Mutations at the interface of a nanobody and a putative arylsulfate sulfotransferase-like protein

The starting design is a nanobody that sets all three of its binding loops against a mostly helical surface of a bacterial putative arylsulfate sulfotransferase-like protein. None of these binders has been made or assayed, and all structures and binding effects are computed.

Target sequence: MRKHSVKIAGHQTSITLEDEFWAALQSIARTRAQTINDLVTEIDEGRGDHNLSSALRVFVLKTIQGNAQ

Starting design: QVQLQESGGGLVQPGSSLRLSCAASGFTFDDYSMHWVRQAPGKGPEWVSIISSDGELTNYATSVKGRFSISRDNPSKTLYLQMNSLRPEDSAVYYCARLVLGYFGNPDNIKLYYRGQGTQVTVSS

Folding the sequences together gives this model.
């Protein structure tokens, strides 16, 4: 699990994620033709009261589940 | 407050070209990916294209690839869609959009987004 610096809507912050989840986010961003920052920004805006790392893990899980089905 | 205003639609013949514009205000346009989404009568919204915040990455729905070109001008806070070789099946209201995916977002789901009023494109022989 490593700390990753991201820029969310112009603001620098950091997230802590397992290497596997970070790599999956990078792959999803590439497939969507987005930068990792742009994708994280879209997820962050709609996360409600969930912390960002949790929202990112759940997003990755649901994307993989949708692709497998 | 986020405001998006689409323009440039019209009634054209098959094979024609149109260029849509979208003026953005109320947010830092340069920090967001932008999308085009279209909706034909009686159908759900259909994703058309994306451009990254810096303008370097683009992608298109298969139905428009090779005919449509998305671009942006960050200094003027404007998004564009160049539509060439228009077909009757391209007829729809076109929206520029800033997507919100969120905790329960699905990358294939466009249920939550900021959009304008749309601009009508009608392709009729």
């Amino acid at each position: 699990m490593r700390k990753h610096s991201v820029k969310i809507a112009g603001h620098q912050t950091s997230i802590t994620l397992e290497d596997e989840f970070w790599a999956a986010l990078q792959s999803i961003a590439r497939t969507r033709a987005q930068t990792i920052n742009d994708l994280v920004t879209e997820i962050d805006e709609g996360r409600g009261d969930h912390n960002l790392s949790s929202a990112l893990r759940v997003f990755v899980l649901k994307t993989i589940q949708g692709n497998a089905q | 407050q986020v405001q998006l205003q689409e323009s440039g639609g019209g009634l054209v013949q098959p094979g024609s070209s149109l260029r849509l514009s979208c003026a953005a205000s109320g947010f830092t346009f340069d920090d967001y990916s932008m999308h085009w989404v279209r909706q034909a009568p009686g159908k759900g919204p259909e994703w058309v294209s994306i451009i990254s915040s810096d303008g370097e990455l683009t992608n298109y729905a298969t139905s428009v690839k090779g005919r449509f070109s998305i671009s942006r001008d960050n200094p003027s806070k404007t998004l564009y869609l160049q539509m060439n070789s228009l077909r009757p099946e391209d007829s729809a209201v076109y929206y520029c959009a800033r997507l919100v995916l969120g905790y329960f977002g699905n990358p294939d789901n466009i249920k939550l987004y900021y959009r304008g009023q749309g601009t009508q494109v009608t392709v009729s022989s």

Numbering is sequential along each chain and follows no antibody scheme. Binder Ser33 in CDR1 and Ser53 in CDR2 hydrogen-bond to target Asp38. In CDR3, Arg98 forms a salt bridge with target Glu45, while Leu101 and Tyr103 cover a largely nonpolar patch that includes target Ile43, Ala55, Val58 and Phe59.

The first mutant changes leucine 57 to tryptophan and leucine 101 to lysine. Leu57 rests on target Ala33 and Gln34, and Leu101 on target Glu42, Ile43 and Phe59. The mutant is expected to be a weaker binder than the starting design. Trp57 keeps only Ala33, Lys101 loses Ile43 and lies near target Arg32, and binder Tyr114 loses its hydrogen bond to target Glu45. A positive charge probably sits poorly between nonpolar residues and an arginine, although the tryptophan may share the blame.

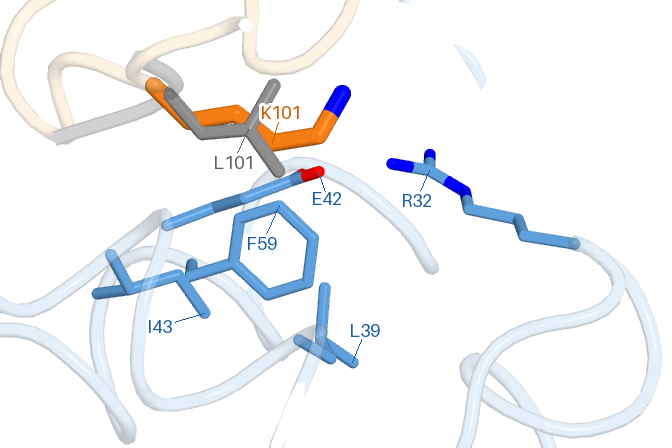
Leucine 101 to lysine near target Arg32, Ile43 and Phe59, with the old side chain gray, the new one orange and target residues blue. These views use one predicted model apiece and draw its polar contacts as dashes; the description keeps to bonds found in a majority of the models.

Again from the starting design, glycine 102 goes to aspartate and tyrosine 103 to proline. Gly102 grazes target Gly46, while Tyr103 bonds to that residue's backbone and contacts target Arg47, His50, Ala55 and Val58. The pair is expected to enhance affinity and is carried forward as the best design so far. Pro103 lies against target Ile43, Arg47, Ala55 and Phe59, and binder Phe104 gains contact with His50 and Ala55. The compact ring may fit the patch and stiffen the loop, but its effect is not separated from the aspartate's.

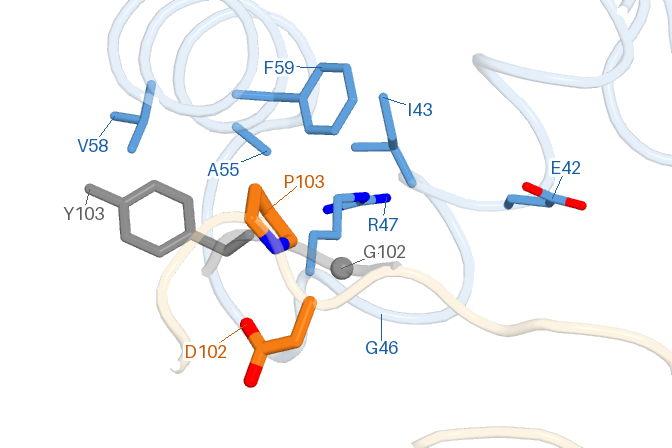
Glycine 102 to aspartate and tyrosine 103 to proline, with target Ile43, Gly46, Ala55 and Phe59.

On this background, leucine 101 and proline 103, which both touch target Ile43 and Phe59, are each mutated to isoleucine. Predicted affinity is about the same, and neither mutation is kept. Ile101 preserves the leucine's contacts, while Ile103 meets target Ala55, Val58, Phe59 and Lys62. The patch seems to accept several aliphatic shapes.

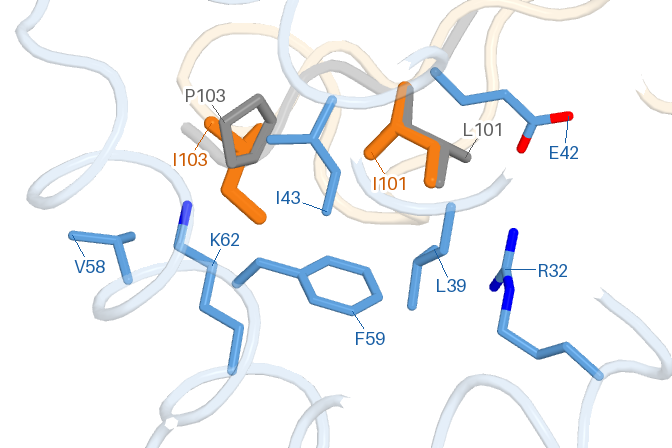
Leucine 101 and proline 103 to isoleucine, with target Ile43, Val58, Phe59 and Lys62.

In CDR1, aspartate 31 goes to isoleucine and tyrosine 32 to leucine. Asp31 touches target Ala9 and bonds to the Gly10 backbone, and Tyr32 leans on target Thr41. The calculation has no clear preference, so the best design so far stands. The Gly10 bond disappears and Leu32 only skims the target, but new contacts elsewhere, including binder Pro103 with target Val58, may compensate.

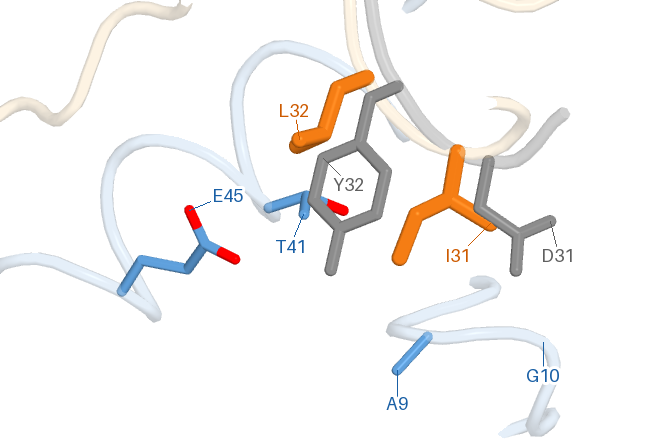
Aspartate 31 to isoleucine and tyrosine 32 to leucine, with target Ala9, Gly10 and Thr41.

In CDR2, isoleucine 50 goes to phenylalanine and leucine 57 to tryptophan. Both original residues contact target Gln34, and Leu57 also reaches target Ala33 and Thr35. These mutations are expected to reduce affinity sharply. The binder cannot be placed reliably, so crowding by the larger rings is only a possible explanation.

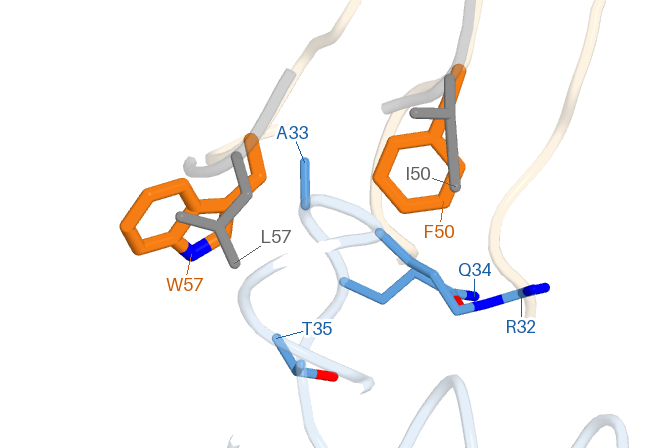
Isoleucine 50 to phenylalanine and leucine 57 to tryptophan, with target Ala33, Gln34 and Thr35.

Another mutant changes histidine 35 to aspartate and valine 100 to histidine. His35 hydrogen-bonds to target Glu42, and Val100 sits against target Glu45. The combination is expected to hurt. His100 retains the Glu45 contact, but Asp35 puts a negative charge near Glu42, and binder Ser33 shifts a hydrogen bond from target Asp38 to Glu42. Repulsion between the carboxylates is a plausible cause.

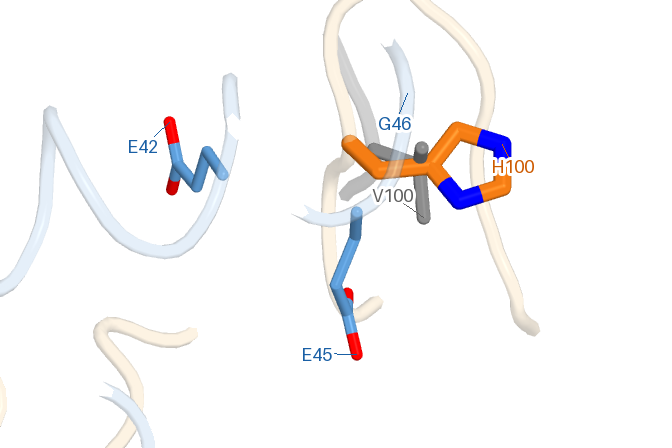
Valine 100 to histidine, with target Glu42, Glu45 and Gly46.

Next, leucine 101 goes to proline and proline 103 to histidine. Both original residues cover target Ile43 and Phe59, and Leu101 also shares a backbone hydrogen bond with target Glu42. The calculation strongly disfavors this mutant. All of those interactions disappear, and His103 merely brushes target Gly46. Proline has no backbone NH to donate, and that lack, together with the uncovered patch, probably accounts for the loss.

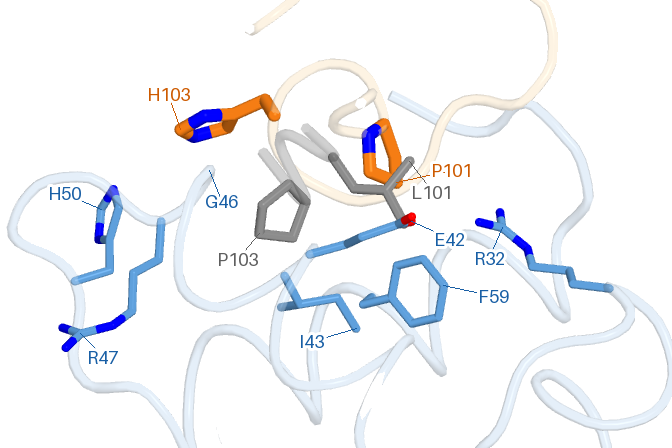
Leucine 101 to proline and proline 103 to histidine, with target Glu42, Ile43, Gly46 and Phe59.

Serine 52 to leucine is paired with aspartate 102 to lysine. Ser52 lies just within reach of target Ala33, Thr35 and Asp38, as Asp102 does of target Gly46. The result is expected to be a much weaker binder. No dependable bound arrangement emerges. Leucine may be too large for the serine's space, or the charge reversal may be costly.

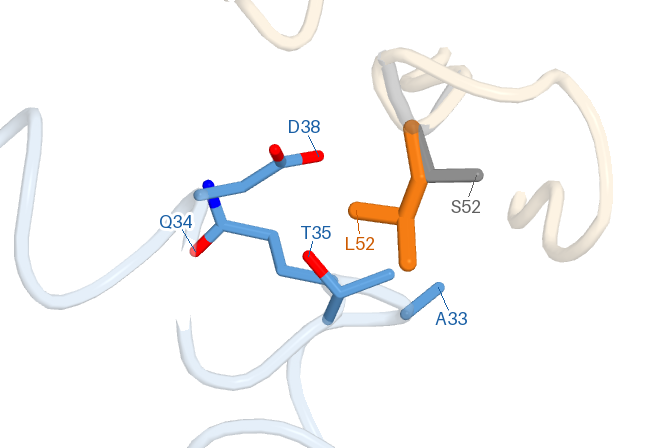
Serine 52 to leucine, laid onto the earlier design's pose, with target Ala33, Thr35 and Asp38.

The next mutations are serine 33 to arginine and aspartate 108 to serine. Ser33 hydrogen-bonds to target Gln34 and Asp38, while Asp108 grazes target Asn67. They are expected to hurt considerably. The complex is too uncertain to assign contacts, though a long arginine seems unlikely to reproduce the serine's close-range bonds.

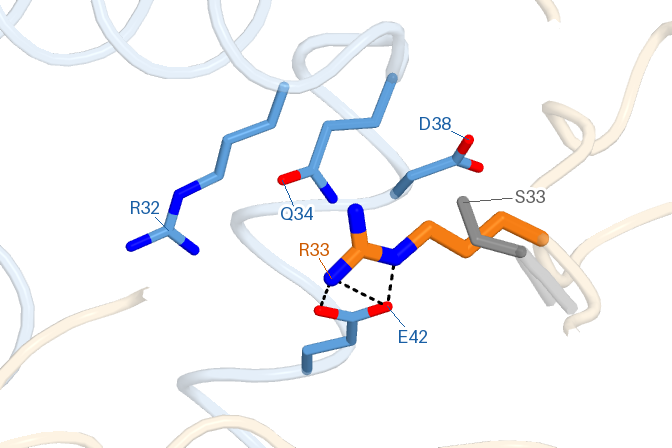
Serine 33 to arginine, with target Arg32, Gln34, Asp38 and Glu42.

Serine 33 to arginine is then combined with tyrosine 114 to histidine. Ser33 has the same partners as before, and Tyr114 hydrogen-bonds to target Glu45. Affinity is expected to fall steeply. Arg33 gains a salt bridge with target Glu42 but loses both of the serine's bonds, binder Ile50 leaves target Gln34, and His114 scarcely reaches Glu45. The new charge pair apparently cannot repay these losses.

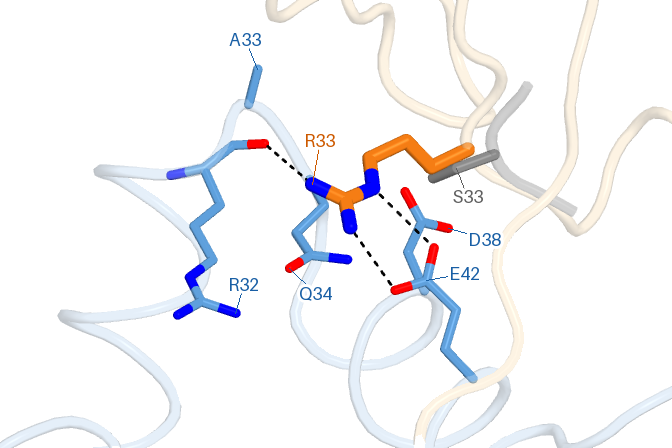
Serine 33 to arginine, with target Arg32, Ala33, Gln34, Asp38 and Glu42.

Back in CDR3, aspartate 102 goes to serine and proline 103 to histidine. Asp102 brushes target Gly46, and Pro103 contacts target Ile43, Arg47, Ala55 and Phe59. This mutant is disfavored by the calculation. Ser102 stays peripheral, and His103 makes only glancing contact with target Val58, Phe59 and Lys62. As in the earlier His103 mutant, a polar ring appears ill suited to this patch.

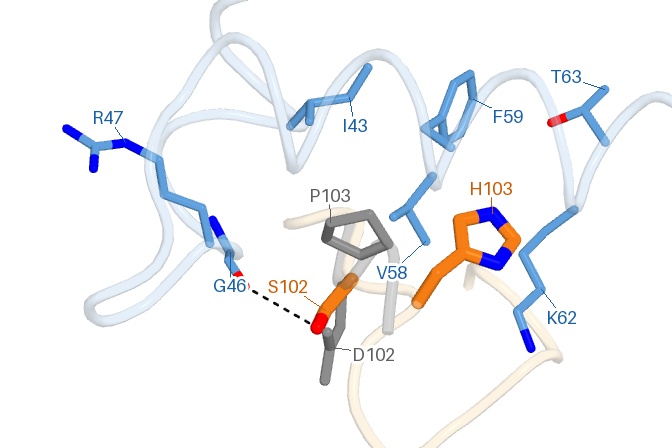
Aspartate 102 to serine and proline 103 to histidine, with target Ile43, Gly46, Val58 and Phe59.

Serine 52 to tyrosine comes with asparagine 59 to alanine. Ser52 borders target Ala33, Thr35 and Asp38, and Asn59 rests on Ala33. The pair is expected to reduce affinity greatly. The binder's position is unresolved, so added bulk at 52 and removal of the asparagine side chain both remain possible causes.

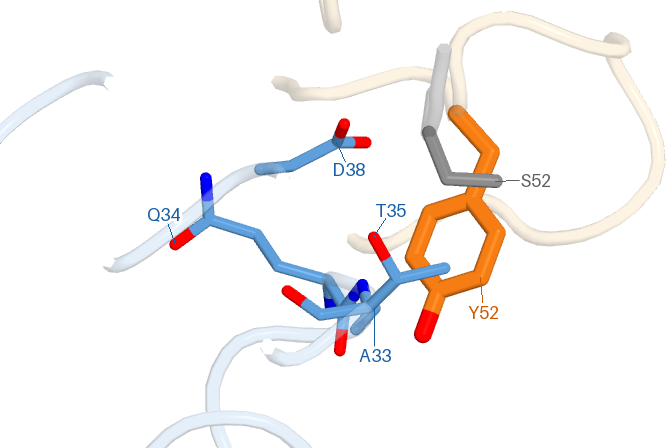
Serine 52 to tyrosine, with target Ala33, Gln34, Thr35 and Asp38.

Another mutant changes serine 52 to glutamine and phenylalanine 104 to leucine. Ser52 touches the target only lightly, whereas Phe104 lies on target His50, Ala55 and Val58 and bonds through its backbone to target Lys62. A much weaker binder is expected. Gln52 contacts target Thr35 as binder Leu57 loses it, and Leu104 gives up Ala55 and the Lys62 bond. Crowding in CDR2 and poorer coverage of the patch may both contribute.

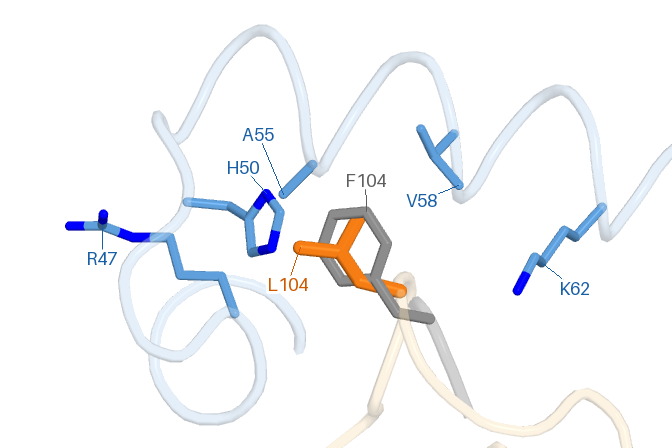
Phenylalanine 104 to leucine, with target His50, Ala55, Val58 and Lys62.

Next come aspartate 54 to histidine and leucine 99 to lysine. Asp54 has no consistent target partner, and Leu99 just reaches target Glu42. Predicted affinity is essentially unchanged, and the mutations are set aside. His54 stays free, while Lys99 lies against Glu42 but also near target Arg32, and binder His35 loses its Glu42 bond. Gains and losses may roughly cancel.

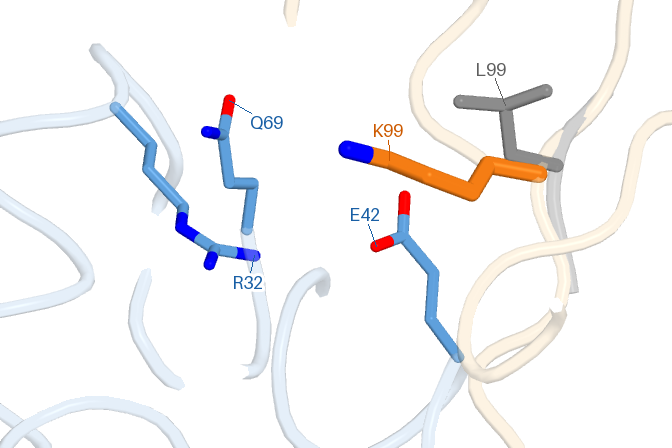
Leucine 99 to lysine, with target Arg32, Glu42 and Gln69.

Serine 33 to arginine is also paired with aspartate 108 to histidine. Ser33 bonds to target Gln34 and Asp38, and Asp108 skims target Asn67. This mutant is expected to be a weaker binder. His108 finds no lasting contact, and Arg33 again trades the serine's bonds for a salt bridge to target Glu42 and a bond to the target Arg32 backbone. Three losses with different accompanying mutations suggest that the arginine is a liability.

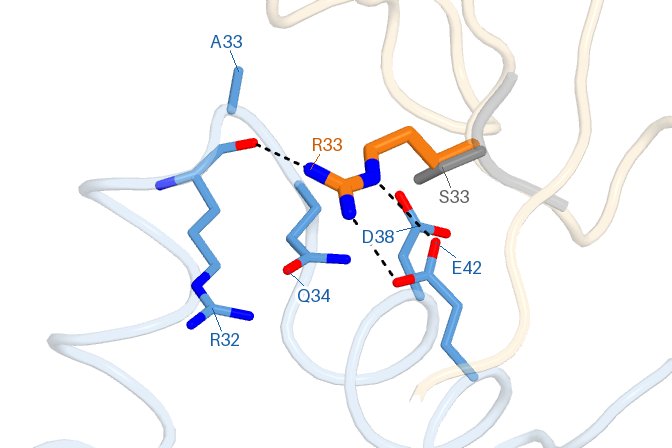
Serine 33 to arginine, among target Arg32, Gln34, Asp38 and Glu42.

Serine 52 to tyrosine returns alongside threonine 58 to phenylalanine. Both original residues lightly touch target Ala33, and Ser52 also borders target Thr35 and Asp38. The mutant is strongly disfavored by the calculation, which yields no trustworthy complex. Every mutant that enlarges Ser52 has fared much worse, suggesting that there is little room at this position.

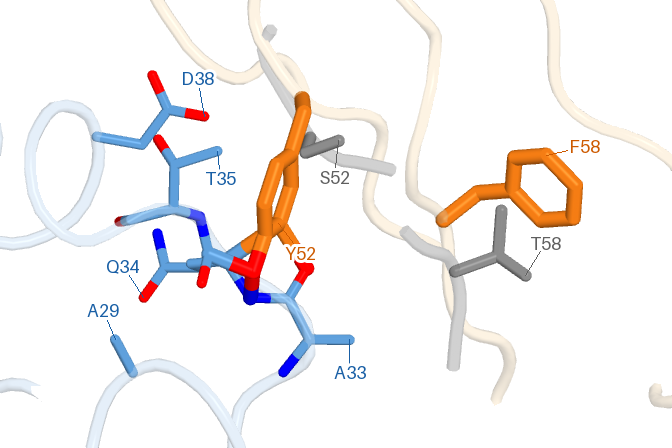
Serine 52 to tyrosine and threonine 58 to phenylalanine, with target Ala33, Gln34, Thr35 and Asp38.

Leucine 99 then goes to alanine and proline 107 to arginine. Leu99 grazes target Glu42, while Pro107 lies on target Asn67 and Ala68 and shares a backbone bond with target Gln69. The calculation favors this mutant, which becomes the best design so far. Ala99 still only grazes Glu42, and Arg107 has no consistent target contact. Binder Pro103 gains target Val58 and binder Ile110 gains target Phe59, although binder His35 and Phe104 lose hydrogen bonds and Lys111 approaches the like charge of target Arg32. The loop may settle better over the patch, but the mutated residues' own contacts do not explain the gain.

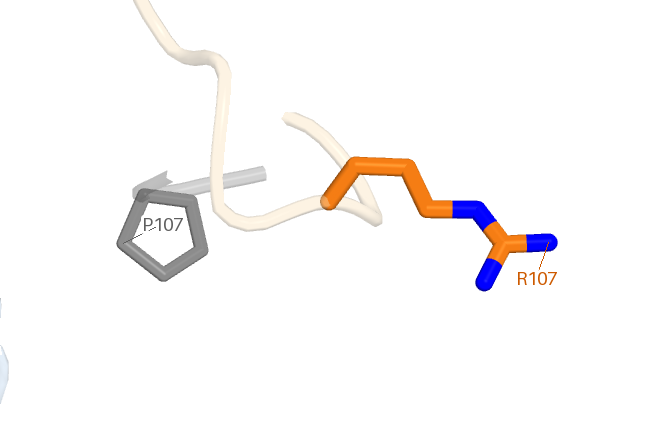
Proline 107 to arginine, with the old binder laid onto the new pose and no target residue near enough to draw.

From this new background, aspartate 31 goes to arginine and tyrosine 32 to lysine. Asp31 contacts target Ala9 and the Gly10 backbone, and Tyr32 rests on target Thr41. The pair is expected to reduce affinity and is not kept. Arg31 loses the Gly10 hydrogen bond and lies near target Lys7, while Lys32 forms a salt bridge with target Glu45 as binder Tyr114 loses its bond there. Repulsion and the lost bonds probably outweigh the new charge pair.

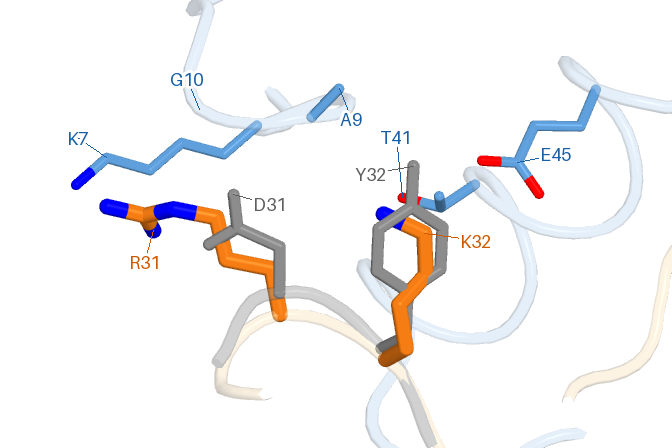
Aspartate 31 to arginine and tyrosine 32 to lysine, with target Lys7, Ala9, Gly10, Thr41 and Glu45.

The best design overall carries leucine 99 to alanine, glycine 102 to aspartate, tyrosine 103 to proline and proline 107 to arginine. It is expected to be a much stronger binder than the starting design, and its interface is predicted with confidence.

Final design: QVQLQESGGGLVQPGSSLRLSCAASGFTFDDYSMHWVRQAPGKGPEWVSIISSDGELTNYATSVKGRFSISRDNPSKTLYLQMNSLRPEDSAVYYCARAVLDPFGNRDNIKLYYRGQGTQVTVSS

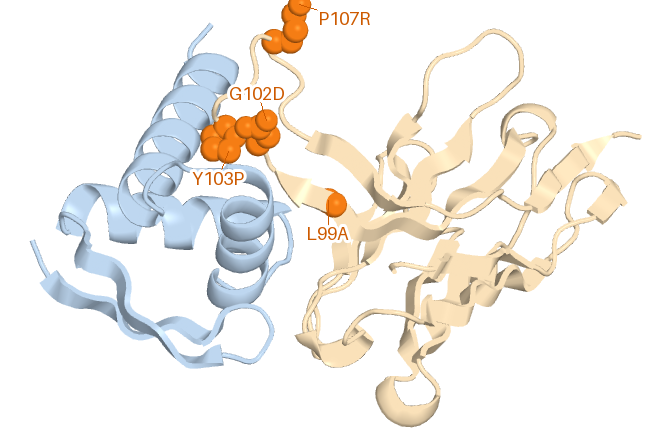
The whole final complex, with the target pale blue, the binder pale orange and the side chains that differ from the start as orange spheres.

The predictions favor a binder whose CDR3 covers the target's nonpolar patch, with leucine or isoleucine at 101, proline or isoleucine at 103 and phenylalanine at 104, and whose backbone at 101 can bond to target Glu42. They also favor retaining partners for the target's acidic residues: serines at 33 and 53 for Asp38, and binder Arg98 and Tyr114 for Glu45. In CDR2, a small residue at 52 and aliphatic residues at 50 and 57 appear to suit the target loop from Ala33 to Thr35.

Because the mutations come in pairs, preferences at single positions are inferences. The most consistent warnings are against larger side chains at 52, arginine at 33 and histidine at 103. The predictions also argue against lysine or proline at 101, bulky aromatic rings at 50 and 57, a negative charge at 35 beside target Glu42, and a positive charge at 31 beside target Lys7.